The target is the bacterial peptide methionine sulfoxide reductase MsrA.

Target sequence: MTKENSSQTIYFAAGCFWGVEEYFRRVHGVIESSSGYMGGHTENPNYIAVVDGETGHAETVRVVYDSNKVEFKELLARFFSIHDPTSLNRQGNDIGTQYRSAVFYTKEGQKKEIYAMIEHLTKIQKYYDPILTEVLEAKVFYPAEEYHQRYIERRPFAYCHVNLKDAIEPVDERFFA

Starting minibinder: MKNFSEEDIEEFLEEFAEEVKEKLDSKKAEKVLKTVMKMVKNYGLDKEDVIEFFTHLIEDANR

Modelled complex:
């Protein structure tokens, strides 16, 4: 019996991509985690243009995963667990549209699961404010400059606002319906 | 590697401020400097990290 390719892709914007990238790189079943820009209206943006706030792009992490080793709903739960999805155009002290919460799906099945989880988290009142995460079809992902790739991996002692230890721990079962 | 004080980093960045203003318009220069200071504060970058990050931001701004 021939095994089929189980590699799938999802794009997460959850604030500064340095920490988000490293978090997902540590998750079992993730094949690739890389930083870039997505969701704006300009082509070929660079970091300064995105920080300037005129491009509409979010700092975004491309996650390539083996669907036989990790389910999409787990990755989605992890996405919600590491940031504040009710914060408008900011994450903590990082203020700007580039730090907004967004998920860019690559398959209709992912889209359905994203809305199902948002509905569930709303019903159980996980958050006191409405979830503002944008849910969009993935278009062009612009890889960030090489300096930004694997930043935390190269700087293992750098402080990171994402709790990286949680990447190898089970997710809170309350994320699941 | 130990983090340098915020005062040390600000003094270091002031030495580059004139060069930054020559290479970038004032709006971009302000954003570059503010971004570096914020990332130092949020991520505890040391002096080597600041120099490397700053250098790459200037290069990016000139592309």
């Amino acid at each position: 019996m021939t095994k089929e390719n189980s590699s799938q892709t999802i794009y997460f914007a959850a604030g500064c991509f340095w920490g988000v990238e490293e978090y997902f790189r540590r998750v079992h079943g993730v094949i690739e985690s890389s930083s870039g820009y997505m969701g704006g209206h300009t082509e070929n943006p660079n970091y300064i243009a995105v920080v300037d706030g005129e491009t509409g792009h979010a700092e975004t992490v491309r996650v390539v995963y083996d669907s036989n080793k990790v389910e999409f709903k787990e990755l989605l739960a992890r996405f919600f667990s590491i940031h504040d999805p009710t914060s408008l155009n900011r994450q903590g002290n990082d203020i700007g549209t580039q730090y907004r919460s967004a998920v860019f799906y690559t398959k209709e099945g992912q889209k359905k699961e994203i809305y199902a989880m948002i509905e569930h988290l709303t019903k159980i009142q996980k958050y006191y404010d409405p979830i503002l995460t944008e849910v969009l079809e993935a278009k062009v992902f612009y890889p960030a400059e090489e300096y930004h790739q694997r930043y935390i991996e190269r700087r293992p002692f750098a402080y990171c606002h994402v709790n990286l230890k949680d990447a190898i721990e089970p997710v809170d079962e309350r994320f699941f319906a | 590697m130990k983090n340098f004080s915020e005062e040390d980093i600000e003094e270091f960045l002031e030495e580059f401020a004139e060069e930054v203003k020559e290479k970038l318009d004032s709006k971009k220069a302000e954003k570059v400097l503010k971004t570096v200071m914020k990332m130092v504060k949020n991520y505890g970058l040391d002096k080597e990290d600041v120099i490397e990050f700053f250098t790459h931001l200037i290069e990016d701004a000139n592309r």

However plausible they look, the structures and binding effects that follow are computed predictions, not measurements.

## Candidate 1: K31V/F53P

We begin with K31V/F53P. On the binder's second helix, K31 forms a salt bridge with target D52; on its third, F53 rests against target W18, Y47 and Y147. In this variant, predicted binding is weaker than in the starting design, our baseline.

No reliable complex emerges. Proline probably disrupts the helix, but we cannot separate that from losing the lysine.

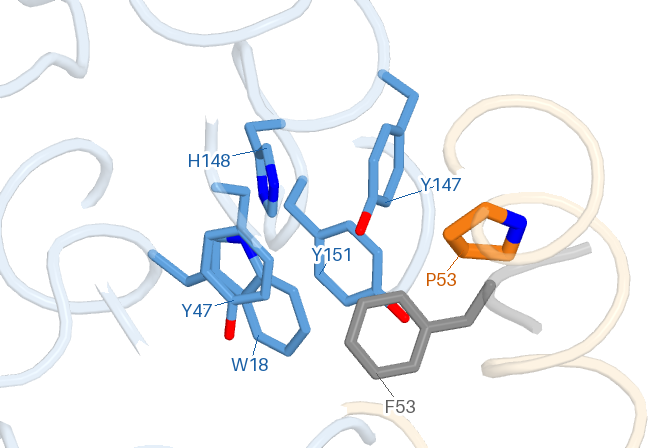
F53P near target W18, Y47 and Y147, with the old side chain gray, the new one orange and target residues blue. Only one of the repeated predictions is pictured each time, with dashes for its possible hydrogen bonds; only those that persist from model to model count as bonds in the text.

## Candidate 2: M39V

Binder M39, on the second helix, leans on target W18. If M39V is made, the binder is expected to bind about equally well, so the baseline stays.

Valine still reaches W18, suggesting that a smaller hydrophobic side chain is enough here.

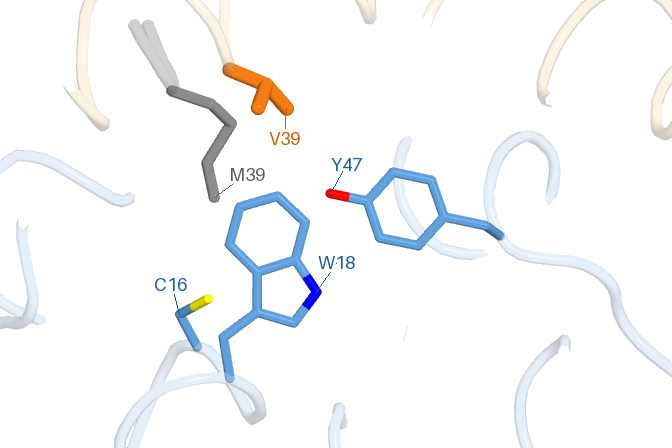
M39V beside target C16, W18 and Y47.

## Candidate 3: F53L

Back to binder F53 and its aromatic partners, target W18, Y47 and Y147. With F53L present, the binder's predicted grip holds roughly steady, and we keep phenylalanine.

Leucine retains only the Y147 contact, while binder M39 picks up target Y47, perhaps making up some of the difference.

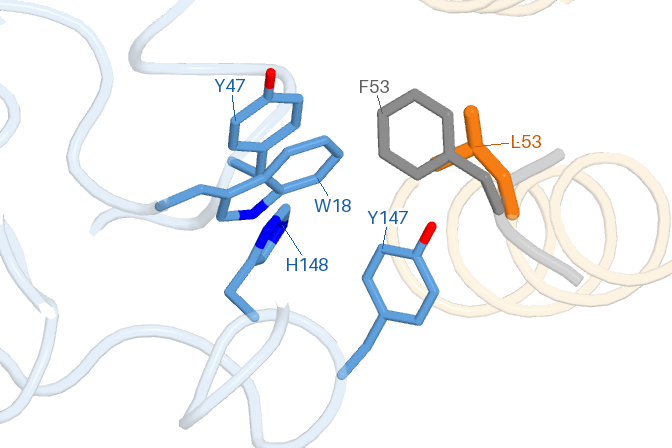
F53L among target W18, Y47, Y147 and H148.

## Candidate 4: F53S

Now F53S puts a small, polar side chain where phenylalanine meets those same target rings. It would seem that this leaves predicted affinity lower than the baseline's.

The binder cannot be placed with confidence. Since leucine is tolerated and serine is not, this position probably needs hydrophobic bulk.

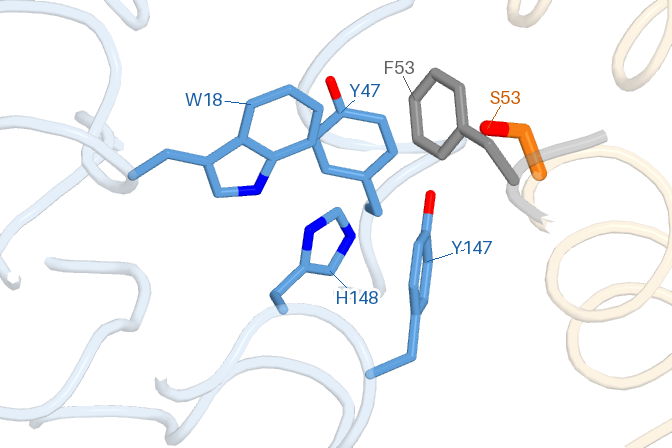
F53S with target W18, Y47, Y147 and H148.

## Candidate 5: H56A/A61R

Further along the binder's third helix, H56 lies against target Y147, and A61 just grazes target I48. Predicted binding, given H56A/A61R, drops.

We have no trustworthy structure to inspect. Removing the histidine ring may cost packing, or arginine may sit poorly beside I48; neither substitution is kept.

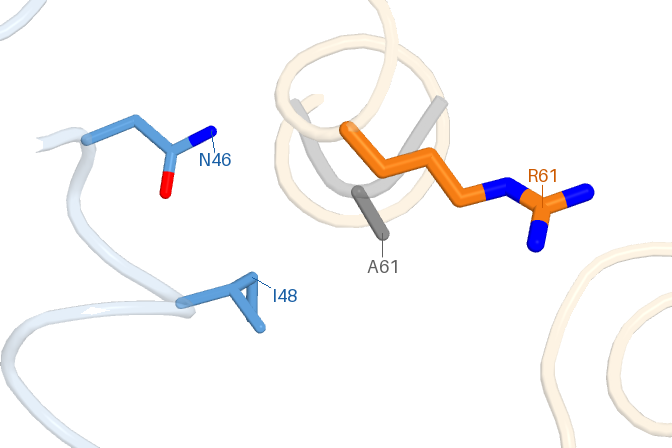
A61R near target N46 and I48, with the variant laid onto the earlier design's pose.

## Candidate 6: E52A

Binder E52, also on the third helix, touches target Y147 and pairs with the positive charge of target R155. In the E52A variant, modelled binding is about as strong as in the baseline, which stands.

Alanine loses the salt bridge and only brushes Y147. That charge pair seems dispensable, though new packing by binder H56 and D60 may compensate.

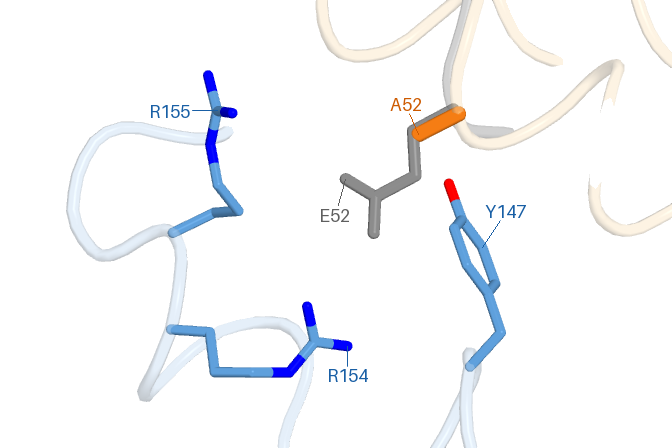
E52A beside target Y147, R154 and R155.

## Candidate 7: E52W/L57W

Next, tryptophans replace both that glutamate and binder L57, which nestles against target Y47 and I48. If E52W/L57W is made, the binder is predicted to bind worse.

Its position on the target becomes uncertain. Such large rings may crowd the interface, although we cannot say which substitution is responsible.

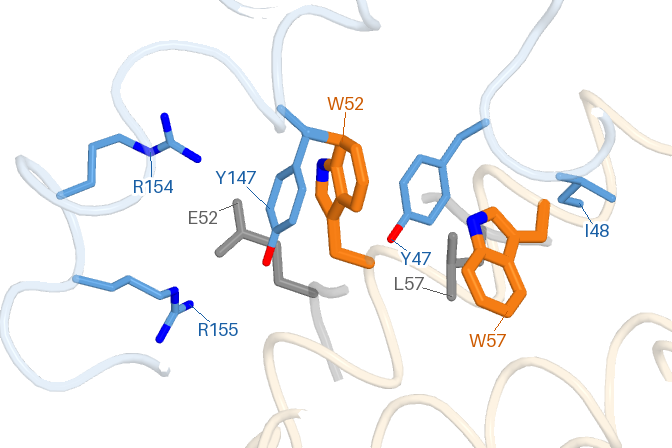
E52W/L57W with target Y47, I48, Y147 and R155.

## Candidate 8: M39F

What about an aromatic ring where binder M39 meets target W18? Provided M39F is present, the computed hold on the target stays much the same, and methionine remains in the baseline.

Phenylalanine also contacts W18. Binder D60 gains hydrogen bonds to the target backbone while binder K31 and K38 lose theirs, possibly an even trade. Position 39 appears to accept hydrophobic side chains of quite different shapes.

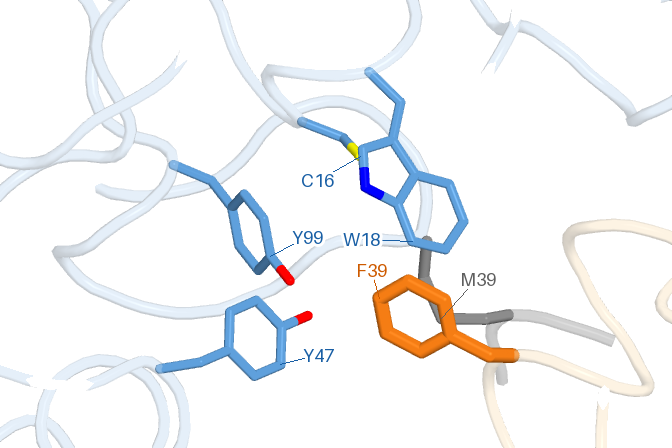
M39F among target C16, W18, Y47 and Y99.

## Candidate 9: Y43K

Near the end of the binder's second helix, Y43 covers target C16 and W18 and shares a backbone hydrogen bond with target Y159. It would seem that Y43K leaves predicted affinity higher, and this becomes our baseline.

Lysine lies along W18 and Y159. Other contacts shift too: binder K31 now rests on target I48, binder K38 hydrogen-bonds to the backbone of target V51, and binder M39 reaches target Y47. Some contacts with target D52 and N93 disappear. The flexible lysine may let the whole helix settle more favorably.

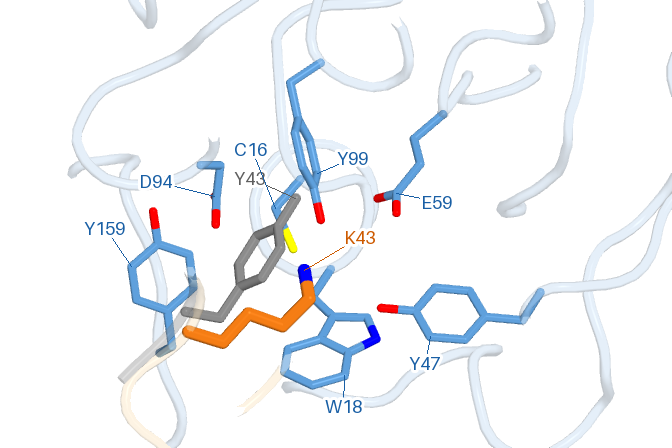
Y43K near target C16, W18, D94 and Y159, with the old binder laid onto the new pose.

## Candidate 10: K2L

Binder K2 sits in a loop at the start of the chain and only skims target F157. Given K2L, computed binding stays about level, so we leave the substitution behind.

Leucine makes no lasting target contact, which suggests that this position contributes little.

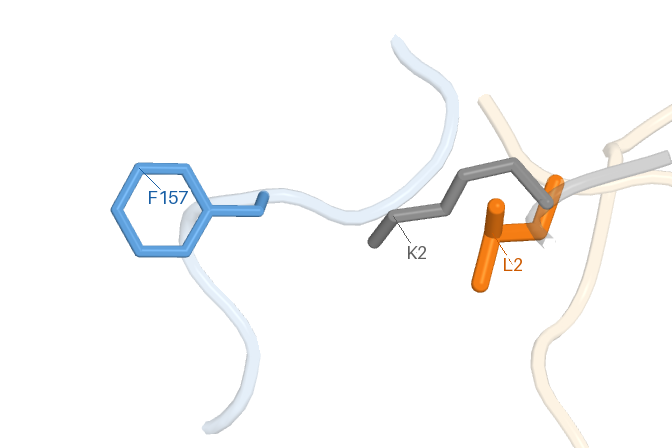
K2L and target F157.

## Candidate 11: K31F

In our current baseline, binder K31 leans against target I48. In the K31F variant, predicted binding is far weaker.

No dependable arrangement is found, so contacts cannot explain the loss. A rigid ring may be a poor replacement for a flexible, positive side chain near the target's acidic D52.

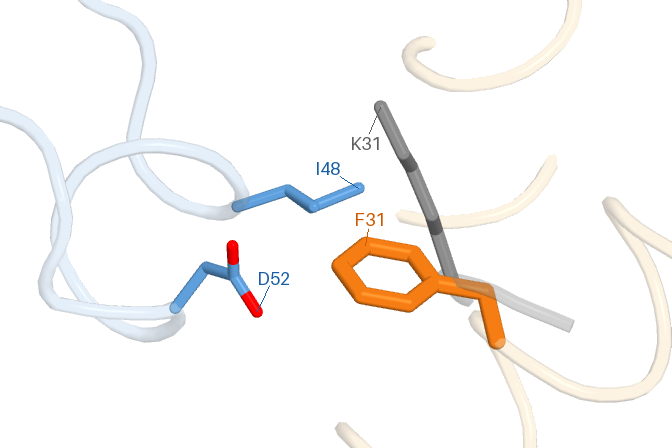
K31F near target I48 and D52.

## Candidate 12: E52Y

We return to binder E52, still salt-bridged to target R155. If E52Y is made, the binder is predicted to bind far better, and we carry it forward with Y43K.

Tyrosine gives up the salt bridge and settles against target Y147. Recall that alanine changed little, so the gain probably comes from the added ring more than the removed charge. Tryptophan appeared only alongside L57W, so that candidate does not rule out aromatics here.

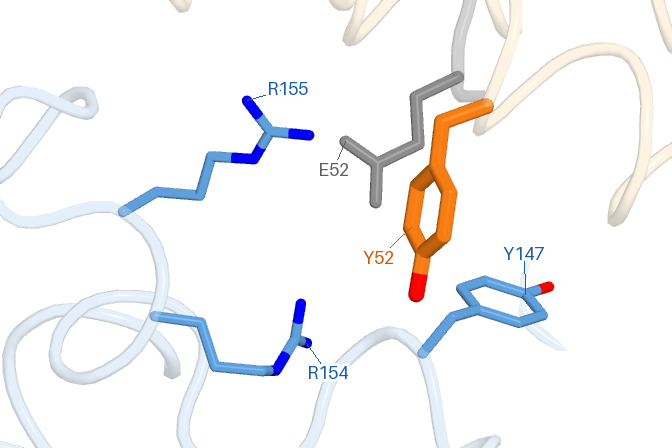
E52Y beside target Y147, R154 and R155.

## Candidate 13: T35S/H56Y

Binder T35, on the second helix, fits against target Y47 and V51, while binder H56 meets target Y147. With T35S/H56Y present, the binder's hold is expected to loosen greatly.

The modelled complex is too uncertain to interpret. Serine lacks threonine's methyl group and tyrosine is larger than histidine, so a gap, crowding or both could be responsible.

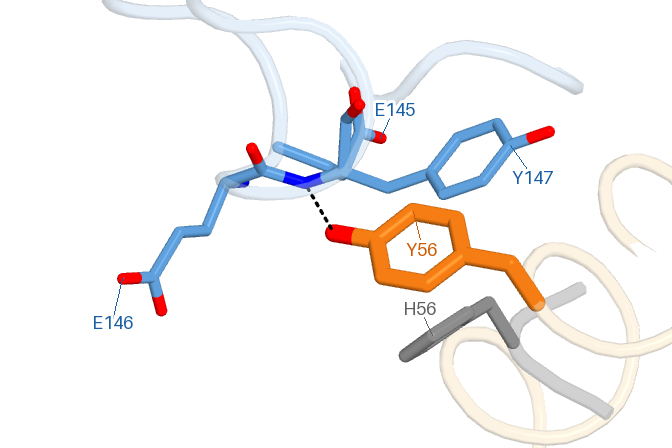
H56Y near target E145, E146 and Y147.

## Candidate 14: N42T/K43L

Binder N42 hydrogen-bonds through its backbone to target N93. Its neighbor K43 touches target W18 and Y159 and, in this baseline, forms a salt bridge with target D94. N42T/K43L appears to leave computed affinity lower.

Leucine preserves the packing but cannot pair with D94, and threonine makes only glancing contacts. The lost polar interactions are a likely cause, though neither substitution is tested alone.

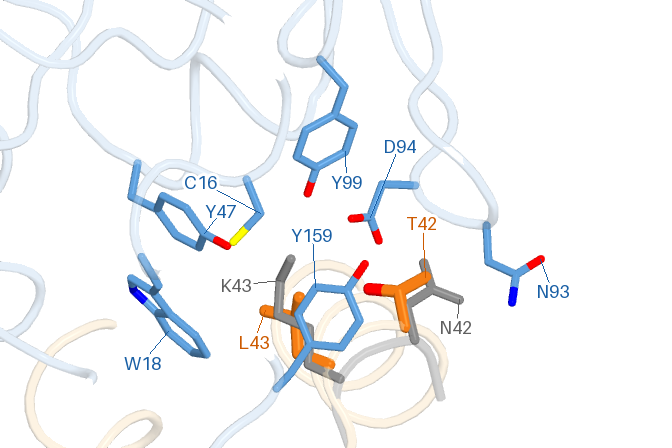
N42T/K43L with target W18, N93, D94 and Y159.

## Candidate 15: T35Y/A61F

Here aromatic rings replace binder T35, which contacts target Y47 and V51, and binder A61, which scarcely reaches target I48. Predicted binding, given T35Y/A61F, drops sharply.

There is no convincing placement of the binder. Both candidates that alter T35 fare badly, hinting at a snug fit there, but each carries a second substitution.

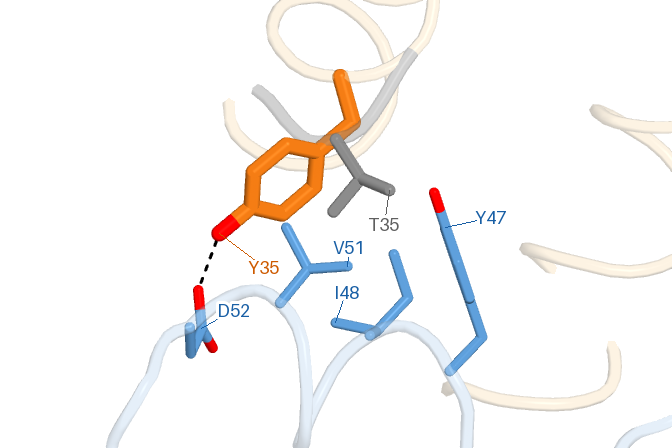
T35Y among target Y47, I48, V51 and D52.

## Candidate 16: N42S/A61E

Consider again binder N42, with its backbone bond to target N93, and binder A61, at the edge of target I48. In the N42S/A61E variant, predicted binding is stronger than in the baseline, and we keep both substitutions.

Serine retains the backbone bond, sits against N93 and adds a hydrogen bond to target D94. Glutamate makes fuller contact with I48, which binder T35 now touches too. Either substitution, or both, could supply the gain.

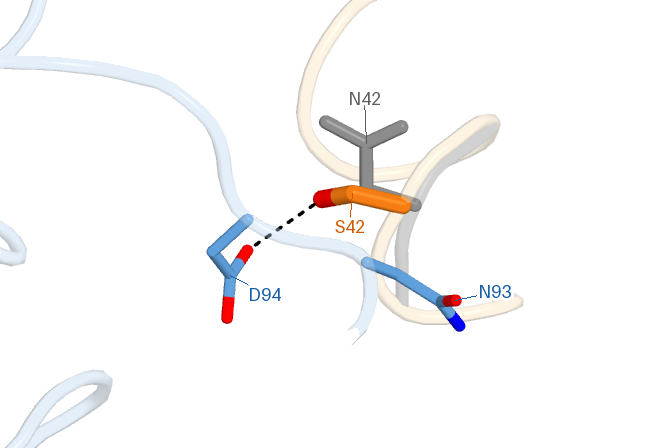
N42S beside target N93 and D94.

## What MsrA wants from a binder

The best design carries N42S/Y43K/E52Y/A61E. Its interface is confidently modelled, and it is predicted to bind far better than the start.

Final sequence: MKNFSEEDIEEFLEEFAEEVKEKLDSKKAEKVLKTVMKMVKSKGLDKEDVIYFFTHLIEDENR

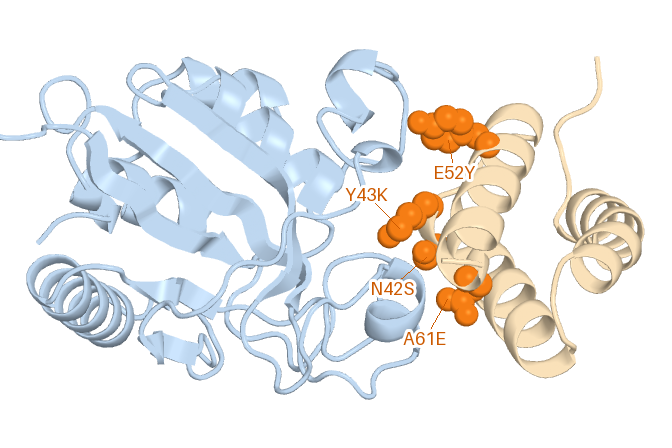
The final complex, with the target pale blue, the binder pale orange and side chains that differ from the start as orange spheres.

The predictions favor a hydrophobic center facing target W18, Y47 and Y147. Binder position 53 accepts phenylalanine or leucine, and position 39 accepts methionine, valine or phenylalanine. Tyrosine at binder position 52, joining H56 against target Y147, gives the largest predicted gain.

Around that center, they favor lysine at binder position 43 and, as a pair, serine at 42 and glutamate at 61. In the final model, binder S42 and K43 engage target D94, while binder K31, T35, L57 and E61 gather around target I48. The binder's acidic D46, E48 and D49 pair with target R155, although their importance is untested.

The predictions argue against serine at binder position 53 and phenylalanine at 31. Less certainly, because the evidence comes from paired substitutions, they discourage proline within the third helix, tryptophan at 57, removing the charge at 43, and replacing T35 or H56.